The starting design is an 85-residue minibinder modelled against a gamma-butyrobetaine hydroxylase-like N-terminal domain-containing protein from Burkholderiaceae.

Target sequence: MNAPEHVTIHAATERLSLTWRDGQTQWIDNATLRERCPCSTCRRLTHSGKAARIEPHLAIVDMQPMGYGVQIAFSDGHAQGIYPWDYLAGIA

Starting design: FERMIRIQLKKLENAMKEKGFSEKTIQEEKAYFKNQFRKQEGAMQKAIITTTKDTTTYTLEPVSEEAAARLKKAHEQMNNFILNL

Backbone model:
Amino acid sequence: MNAPEHVTIHAATERLSLTWRDGQTQWIDNATLRERCPCSTCRRLTHSGKAARIEPHLAIVDMQPMGYGVQIAFSDGHAQGIYPWDYLAGIA
Amino acid sequence: FERMIRIQLKKLENAMKEKGFSEKTIQEEKAYFKNQFRKQEGAMQKAIITTTKDTTTYTLEPVSEEAAARLKKAHEQMNNFILNL
């Protein structure tokens, strides 16, 4: 799946928006992104029934886009998650 | 691109330390995967970053599907290595 045209961090509302090439805009809460982090550590926690507690007012502090997805760093120090674009498109 | 590599290699290092590997072995694996990621520098996502008071927007240039697939495969190789420790 191709990258969106824009990815925007909305600090005041604690959300990410993606503007896809077909013109659709998708909104995902920072907390949902953190809860749904696809890294191997987070997937193991979800499989075992133990999800990490999501801090209130979680912020995105850095993003590193790449050709198939984006690496997102959060204010809680968790940064190892790489979100493929097709994975993001399936959220919400 | 260099921040992505640094973060991924730290993930590898932490996983190997938890399994009790020697520092020498850890550095050897880090060097191997660093080289695998650096081979994919041509797949780097180019972005124009625009900030306002409350927003940061990344405007993304298209990347070839072949380059994106090679980078994805390199990341999967390291993730599979970590899963099999």
């Amino acid at each position: 799946m191709n990258a969106p045209e824009h990815v925007t961090i909305h600090a005041a509302t604690e959300r990410l928006s993606l503007t896809w090439r077909d013109g659709q805009t998708q909104w995902i809460d920072n907390a949902t992104l953190r809860e749904r982090c696809p890294c191997s550590t987070c997937r193991r926690l979800t499989h075992s029934g133990k999800a990490a507690r999501i801090e209130p007012h979680l912020a995105i502090v850095d993003m590193q886009p790449m050709g198939y997805g984006v690496q997102i760093a959060f204010s809680d120090g968790h940064a190892q998650g790489i979100y493929p674009w097709d994975y993001l498109a399936g959220i919400a | 691109f260099e921040r992505m590599i640094r973060i991924q290699l730290k993930k590898l290092e932490n996983a190997m330390k938890e399994k009790g590997f020697s520092e020498k072995t850890i550095q050897e694996e880090k060097a191997y995967f660093k080289n695998q990621f650096r081979k994919q520098e041509g797949a780097m996502q180019k972005a124009i970053i625009t900030t306002t008071k409350d927003t940061t927007t990344y405007t993304l240039e298209p990347v070839s599907e072949e380059a994106a697939a090679r980078l994805k495969k390199a990341h999967e190789q390291m993730n599979n290595f970590i899963l099999n420790l």

All structures here are computational predictions, and all outcomes are calculated from their interfaces rather than measured.

The binder's strand 2 and the loop before it run along the edge of a target strand, with binder Asp54, Thr56, Tyr58 and Leu60 making backbone hydrogen bonds to target Ala11, Ile9, Val7 and Glu5, respectively. Binder helix 3 covers the target loop from Met66 to Tyr68. Helix 1 lies across target Met66, Gln71 and Gln80, and its Arg3 forms a salt bridge with target Asp62. Each design below mutates the best binder so far, called the parent.

## Design 1: R3K+T55G

In complex with the target, R3K+T55G is predicted to be affinity-neutral. In helix 1, binder Lys3 keeps the salt bridge to target Asp62 and adds contact with target Gln64. In strand 2, Gly55 only grazes target Thr8, and neighbouring binder Asp54 loses its backbone bond to target Ala11. Gains and losses may cancel, and the starting design remains the parent.

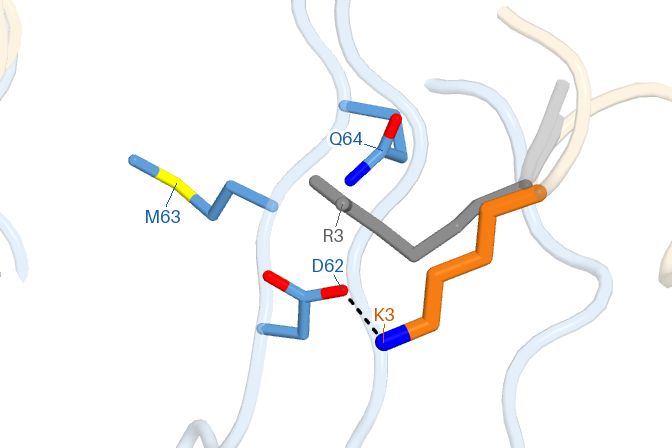
R3K beside target Asp62 and Gln64, with the old side chain gray, the new one orange and target residues blue. Here and below, any dashes link polar atoms that lie close in one sampled model; a bond that most other predictions lack is treated as absent in the text.

## Design 2: R3G+L60H

With R3G+L60H on the binder, predicted affinity falls relative to the parent. The variant cannot be placed reliably, so its contacts are unknown. The parent's Leu60 sits among target Pro4, Pro65 and Trp85, a nonpolar patch that probably suits histidine poorly. Gly3 also removes a salt-bridging side chain and may loosen helix 1. Neither mutation is kept.

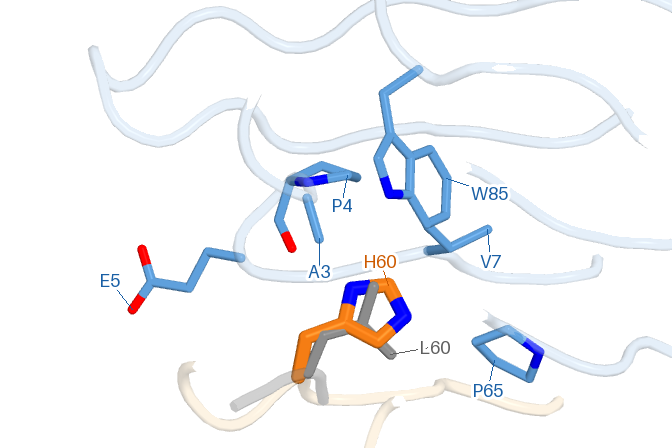
L60H among target Pro4, Glu5, Pro65 and Trp85.

## Design 3: Q45I+L71V

According to the structural model, Q45I+L71V leaves binding essentially unaffected. Binder loop residue Ile45 rests against target Pro65 and Met66, as glutamine does. In helix 3, the shorter Val71 keeps target Tyr68 but no longer reaches target Met66. New contacts elsewhere, including binder Pro62 against target Arg21, may compensate. The parent is unchanged.

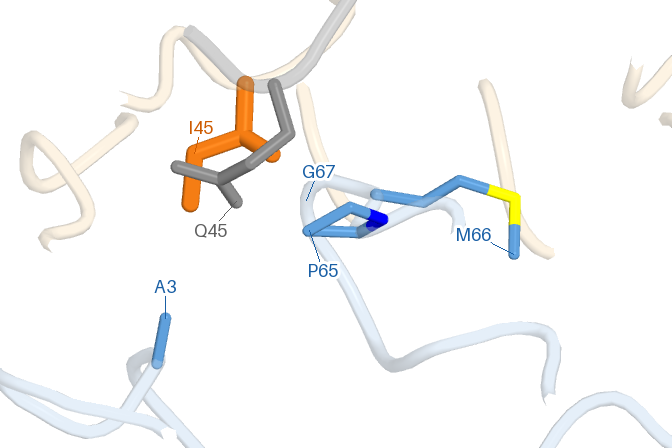
Q45I next to target Pro65, Met66 and Gly67.

## Design 4: R3N+T59K+E65T

The expected consequence of R3N+T59K+E65T is preserved binding. Binder Asn3 gives up the salt bridge to target Asp62, Lys59 in strand 2 loses the hydrogen bond to target His6, and Thr65 in helix 3 drops a marginal contact with target Asn2. These polar interactions appear dispensable here, perhaps because water readily replaces them. The parent stays.

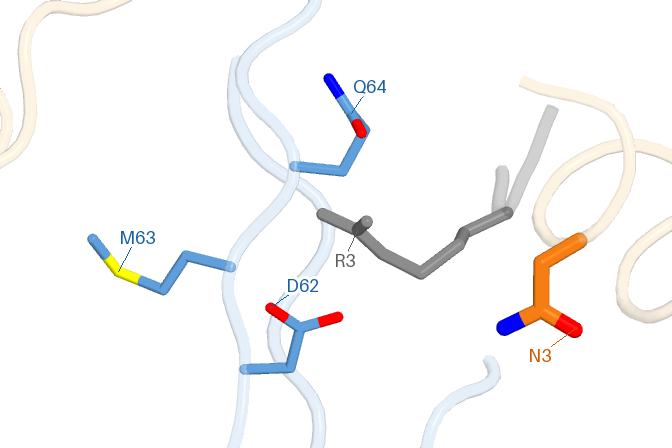
R3N with target Asp62, Met63 and Gln64.

## Design 5: R3V+T57N

The predicted binding outlook for R3V+T57N is neutral. Binder Val3 makes no lasting target contact, again suggesting that the salt bridge contributes little. In strand 2, Asn57 trades threonine's packing against target His6 and Thr8 for an added hydrogen bond to that histidine, while still bonding to target Thr8. Neither mutation is carried forward.

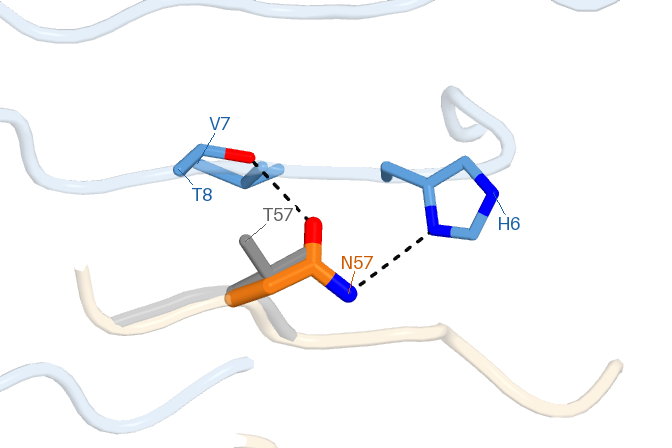
T57N alongside target His6, Val7 and Thr8.

## Design 6: D54H+T57Q+K72I

In the modelled complex, D54H+T57Q+K72I is an affinity-reducing change. No dependable pose emerges, so contacts cannot identify the cause. In the parent, loop residue Asp54 meets target Ala11 and Ala12, Thr57 bonds to target Thr8, and Lys72 lies against target Tyr68. Removing a β-branched residue from the strand and adding one to helix 3 could destabilize both elements. The parent is retained.

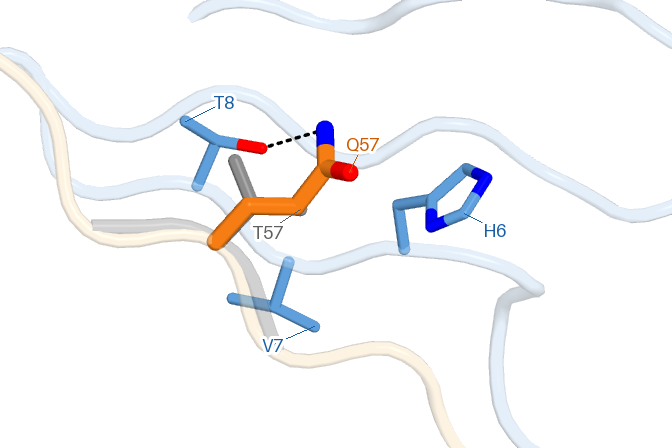
T57Q near target His6, Val7 and Thr8.

## Design 7: K11E+T56I+K72R

With K11E+T56I+K72R, computed affinity rises relative to the parent. In helix 1, Glu11 keeps lysine's contact with target Gln80 and adds hydrogen bonds to the backbone and side chains of target Ser40 and Thr41. These residues begin a helix, a favorable place for a carboxylate. Binder Arg72 still lies on target Tyr68 but also reaches target Pro84 and forms a salt bridge with target Asp86. In strand 2, Ile56 preserves the backbone bond and packing with target Ile9. The new polar contacts plausibly help, although no mutation is tested alone. This design becomes the parent.

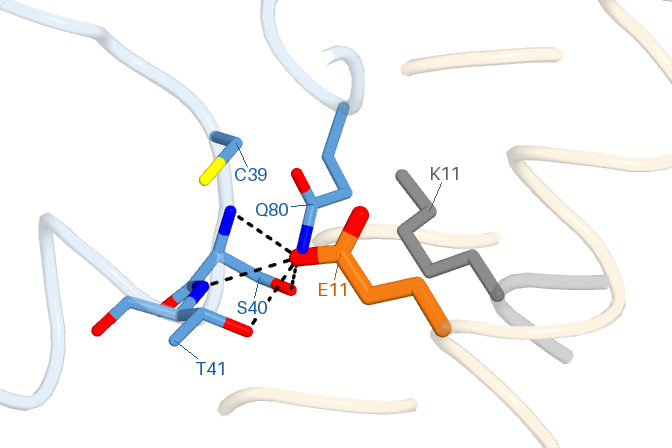
K11E with target Ser40, Thr41 and Gln80.

## Design 8: E11M+E29Q+Q36E

The model indicates that E11M+E29Q+Q36E leaves binding about the same. Binder Met11 exchanges the hydrogen bonds to target Ser40 and Thr41 for packing against target Cys39, while keeping target Gln80. Nonpolar contact can apparently stand in for those bonds. Positions 29 and 36, in binder helix 2, have no stable target contact before or after. The parent keeps Glu11.

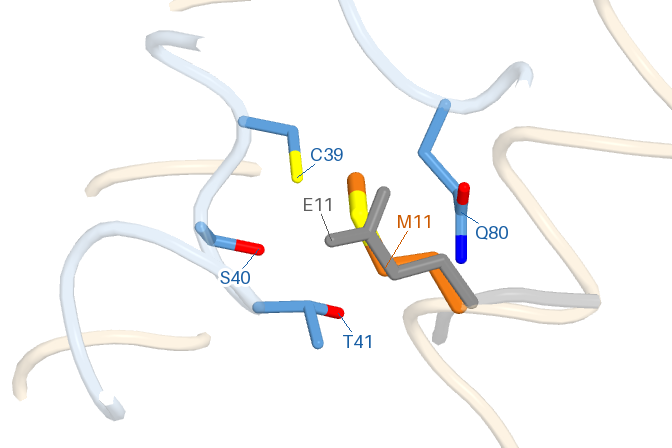
E11M beside target Cys39, Ser40, Thr41 and Gln80.

## Design 9: F1M+Q77E

The predicted consequence of F1M+Q77E is greatly strengthened binding. Direct contacts do not explain it: the binder's N-terminal Phe1 only brushes target Gln64, Met1 has no steady partner, and position 77 in helix 3 has none in either form. Elsewhere, binder Ala43 gains a backbone bond to target Gly67 as binder Gln45 releases it, the Leu60 backbone bonds to target Arg21, and binder Met4 regains target Gln71. A subtle resettling of the interface may be responsible. Both mutations are carried forward.

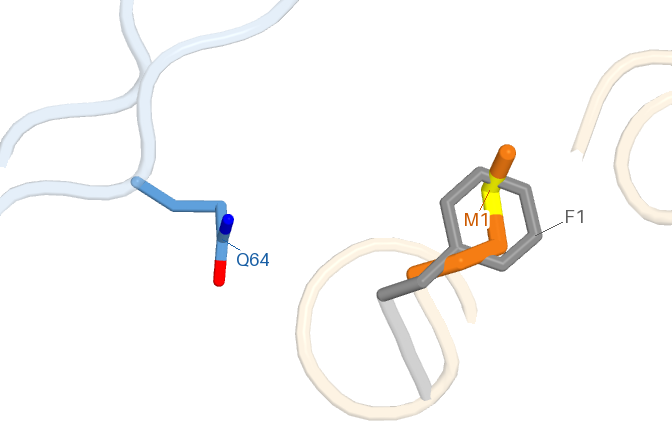
F1M near target Gln64.

## Design 10: K10Q+E61M+E65K

For K10Q+E61M+E65K, the computed binding outlook is neutral. Binder Lys65 still hydrogen-bonds to target Asn2 despite the reversed charge, consistent with an amide's ability to donate or accept, but the packing there is lost. Position 10 in helix 1 remains without a partner, and loop residue Met61 loses a faint contact with target Arg21. Design 9 remains the parent.

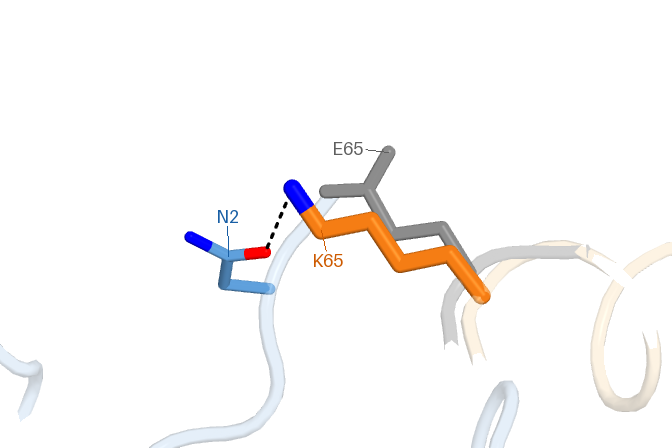
E65K next to target Asn2.

## Design 11: Q45S+A68S+R72V

Against this target, Q45S+A68S+R72V is predicted to be strongly affinity-reducing. Binder Val72 keeps target Tyr68 but loses target Pro84 and the salt bridge to target Asp86. A helical turn away, binder Ser68 loses alanine's contact with target Tyr68. Binder Ser45 adds hydrogen bonds to the backbone of target Pro65 and Met66, apparently too little to compensate. A weaker hold by helix 3 is a likely cause, and the design is set aside.

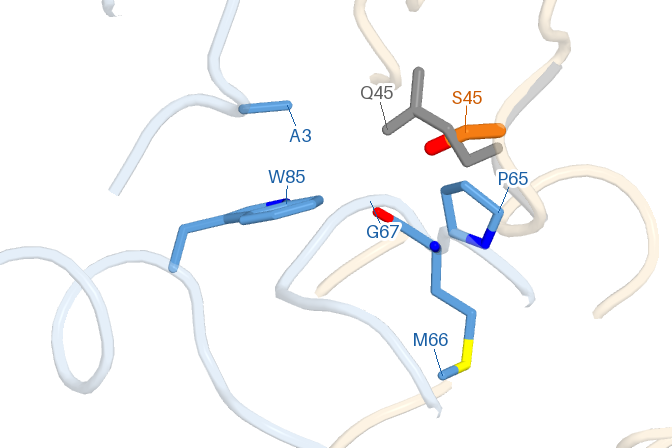
Q45S with target Pro65, Met66 and Gly67.

## Design 12: E11K+M44Q

With E11K+M44Q, modelled affinity drops below the parent's. Binder Lys11 retains target Gln80 but not the bonds to target Ser40 and Thr41, and loop residue Gln44 loses methionine's packing against target Gln64 and Met66. Since methionine is tolerated at position 11, a positive charge near the start of the target helix may matter more than the missing bonds. M44Q could also account for the decline. Neither is kept.

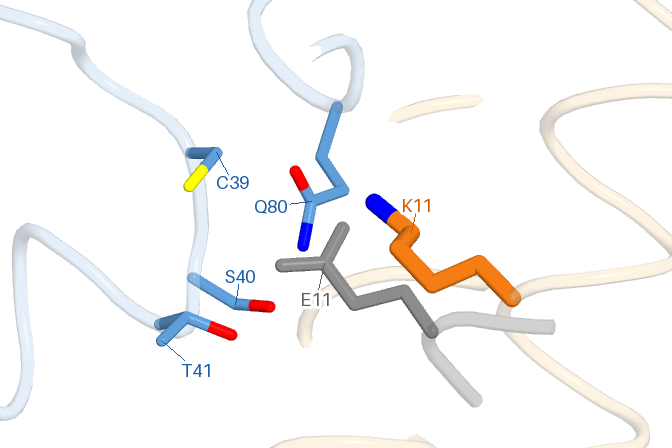
E11K near target Ser40, Thr41 and Gln80.

## Design 13: Y32F+K46P

According to the model, Y32F+K46P has no appreciable effect on binding. Binder position 32 in helix 2 and position 46 in a loop make no persistent target contact in either design. The interface seems indifferent to the lost hydroxyl and the stiffer loop, and the parent stands.

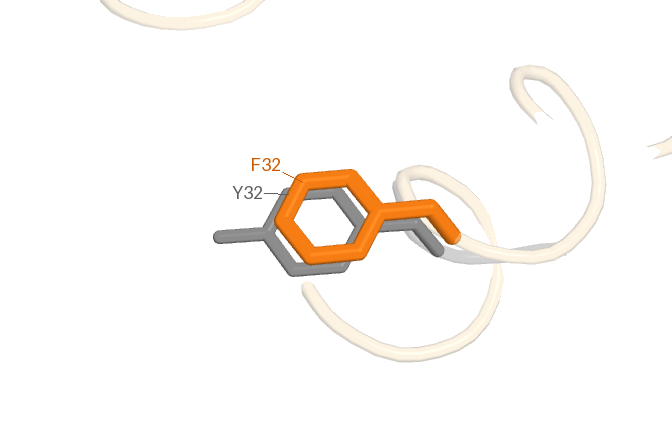
Y32F, with no target residue close enough to be drawn.

## Design 14: Y58D+E61D+A68G

The computed consequence of Y58D+E61D+A68G is much weaker binding. The parent's Tyr58 pairs with the backbone of target Val7 and lies against target Met63 and Pro65. Asp58 instead touches target Trp85, and the binder shifts. Binder Gly68 keeps only glancing contacts, and Asp61 no longer brushes target Arg21. A small charged residue on a nonpolar patch is probably costly, and glycine may also weaken helix 3. The parent is retained.

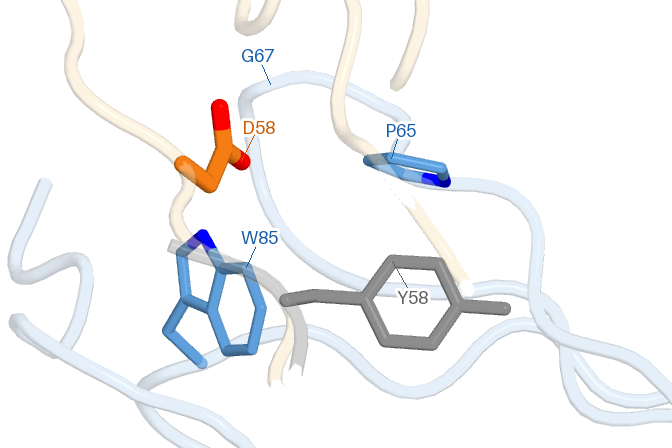
Y58D with target Pro65, Gly67 and Trp85, the old binder superimposed on the new pose.

## Design 15: M4S+D54W

The predicted binding outlook for M4S+D54W is positive. In helix 1, Ser4 stays against target Met66, gives up target Ile82, and replaces methionine's packing against target Gln71 with a hydrogen bond. Binder Trp54 keeps the backbone bond to target Ala11 without adding a side-chain contact. Pairing a hydroxyl with the target amide may explain the gain, though a contribution from D54W cannot be excluded. This design becomes the parent.

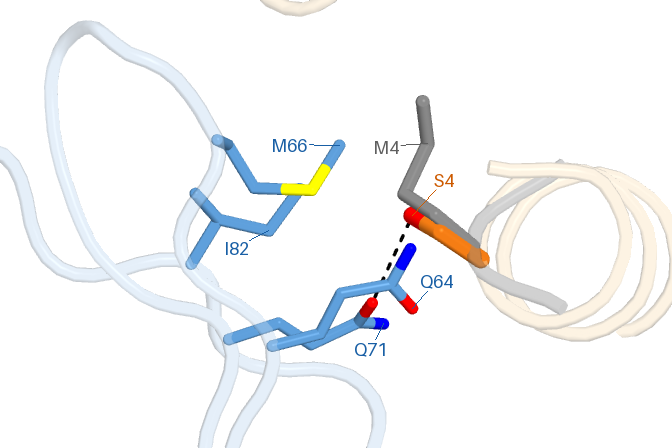
M4S among target Met66, Gln71 and Ile82.

## Design 16: T59H+E65V

For the complex, T59H+E65V is computed to be a strongly affinity-reducing change. Its binding mode is too uncertain to read contacts from. The parent's Thr59 hydrogen-bonds to target His6, and its Glu65 to target Asn2. Design 4 tolerates changes at both positions, so these particular replacements, or the different parent, may matter more than the loss of those bonds. Neither mutation is adopted.

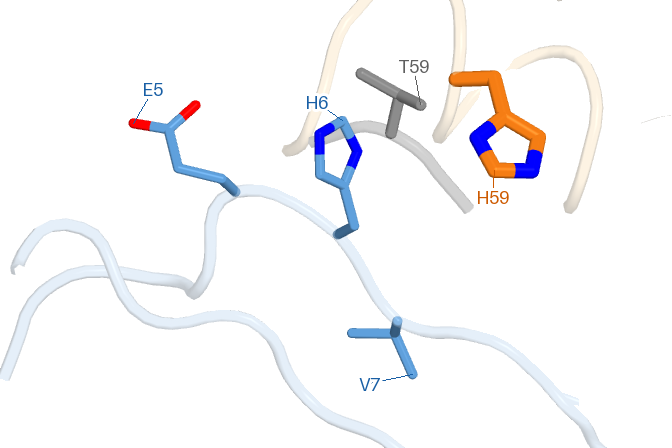
T59H alongside target Glu5, His6 and Val7.

## Design 17: I7E+Q45K+E61G

With I7E+Q45K+E61G, predicted affinity falls far below the parent's, and no reliable placement is found. The parent's Ile7, in helix 1, rests on target Ala79 and Gln80, where burying a carboxylate could be costly. Binder Lys45 brings charge to a position that covers target Pro65 to Gly67, and Gly61, replacing a residue that only skims target Arg21, may loosen its loop. These effects cannot be separated, and the parent stays.

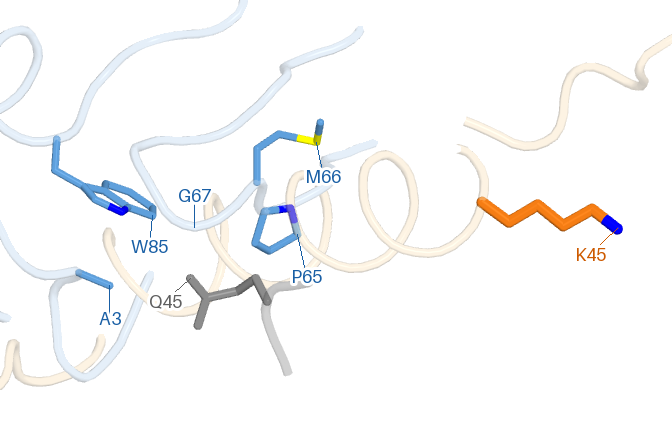
Q45K near target Pro65, Met66 and Gly67, with the variant superimposed on the parent's pose.

## Design 18: S4R+R72V+I82Y

According to the structural model, S4R+R72V+I82Y sharply decreases binding. Binder Arg4 trades the bond to target Gln71 for one to the backbone of target Pro65. Binder Val72 again loses target Pro84 and Asp86. In helix 3, Tyr82 keeps target Ser40 and Arg44 and bonds to target Thr41, while binder Glu11 loses its bonds to the target backbone there. R72V also appears in the large decline of design 11, which implicates it without isolating it. The mutations are discarded.

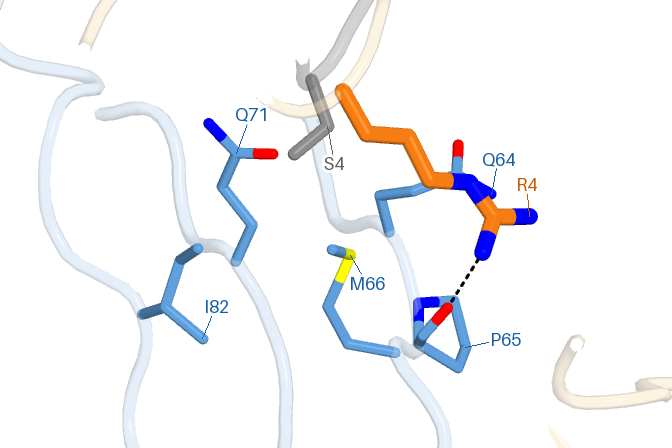
S4R with target Gln64, Pro65, Met66 and Gln71.

## The resulting binder

Design 15 is the best overall, with far better predicted binding than the start. It carries F1M+M4S+K11E+D54W+T56I+K72R+Q77E.

Final sequence: MERSIRIQLKELENAMKEKGFSEKTIQEEKAYFKNQFRKQEGAMQKAIITTTKWTITYTLEPVSEEAAARLRKAHEEMNNFILNL

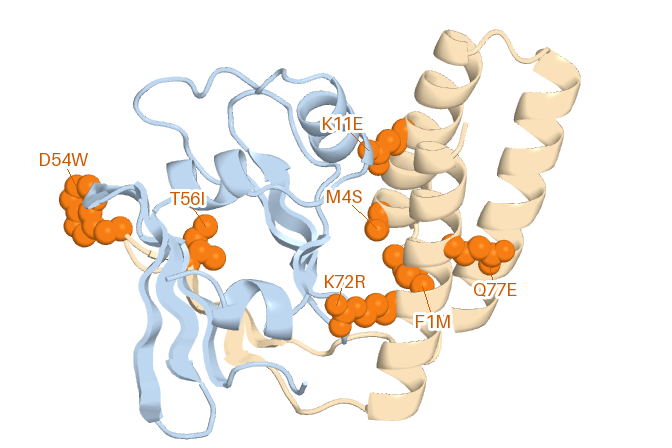
The whole final complex, with the target pale blue, the binder pale orange and side chains that differ from the start as orange spheres.

## What the target asks of a binder

The predictions favor a binder that pairs its backbone with the target from Glu5 to Ala11, through positions 54, 56, 58 and 60. Large, mostly nonpolar side chains at binder Tyr58 and Leu60 cover the patch formed by target Pro4, Met63, Pro65 and Trp85. In helix 3, binder Ala68, Leu71, Arg72 and His75 surround target Tyr68, with a long, positive side chain favored at 72 to reach target Asp86.

In helix 1, the favored combination is a small hydrogen-bonding residue at 4 facing target Gln71, a hydrophobic residue at 7, and glutamate or methionine at 11 near target Cys39 to Thr41. Binder position 3 is permissive, and its salt bridge appears optional. Binder Met1 and Glu77 together bring a large predicted gain without steady target contacts, so positions outside the interface also deserve attention.

The predictions disfavor designs with valine or isoleucine at binder position 72, aspartate at 58, histidine at 59 or 60, serine or glycine at 68, glutamate at 7, arginine at 4 or lysine at 11. Each of these is seen only alongside other mutations, so the individual preferences remain inferences.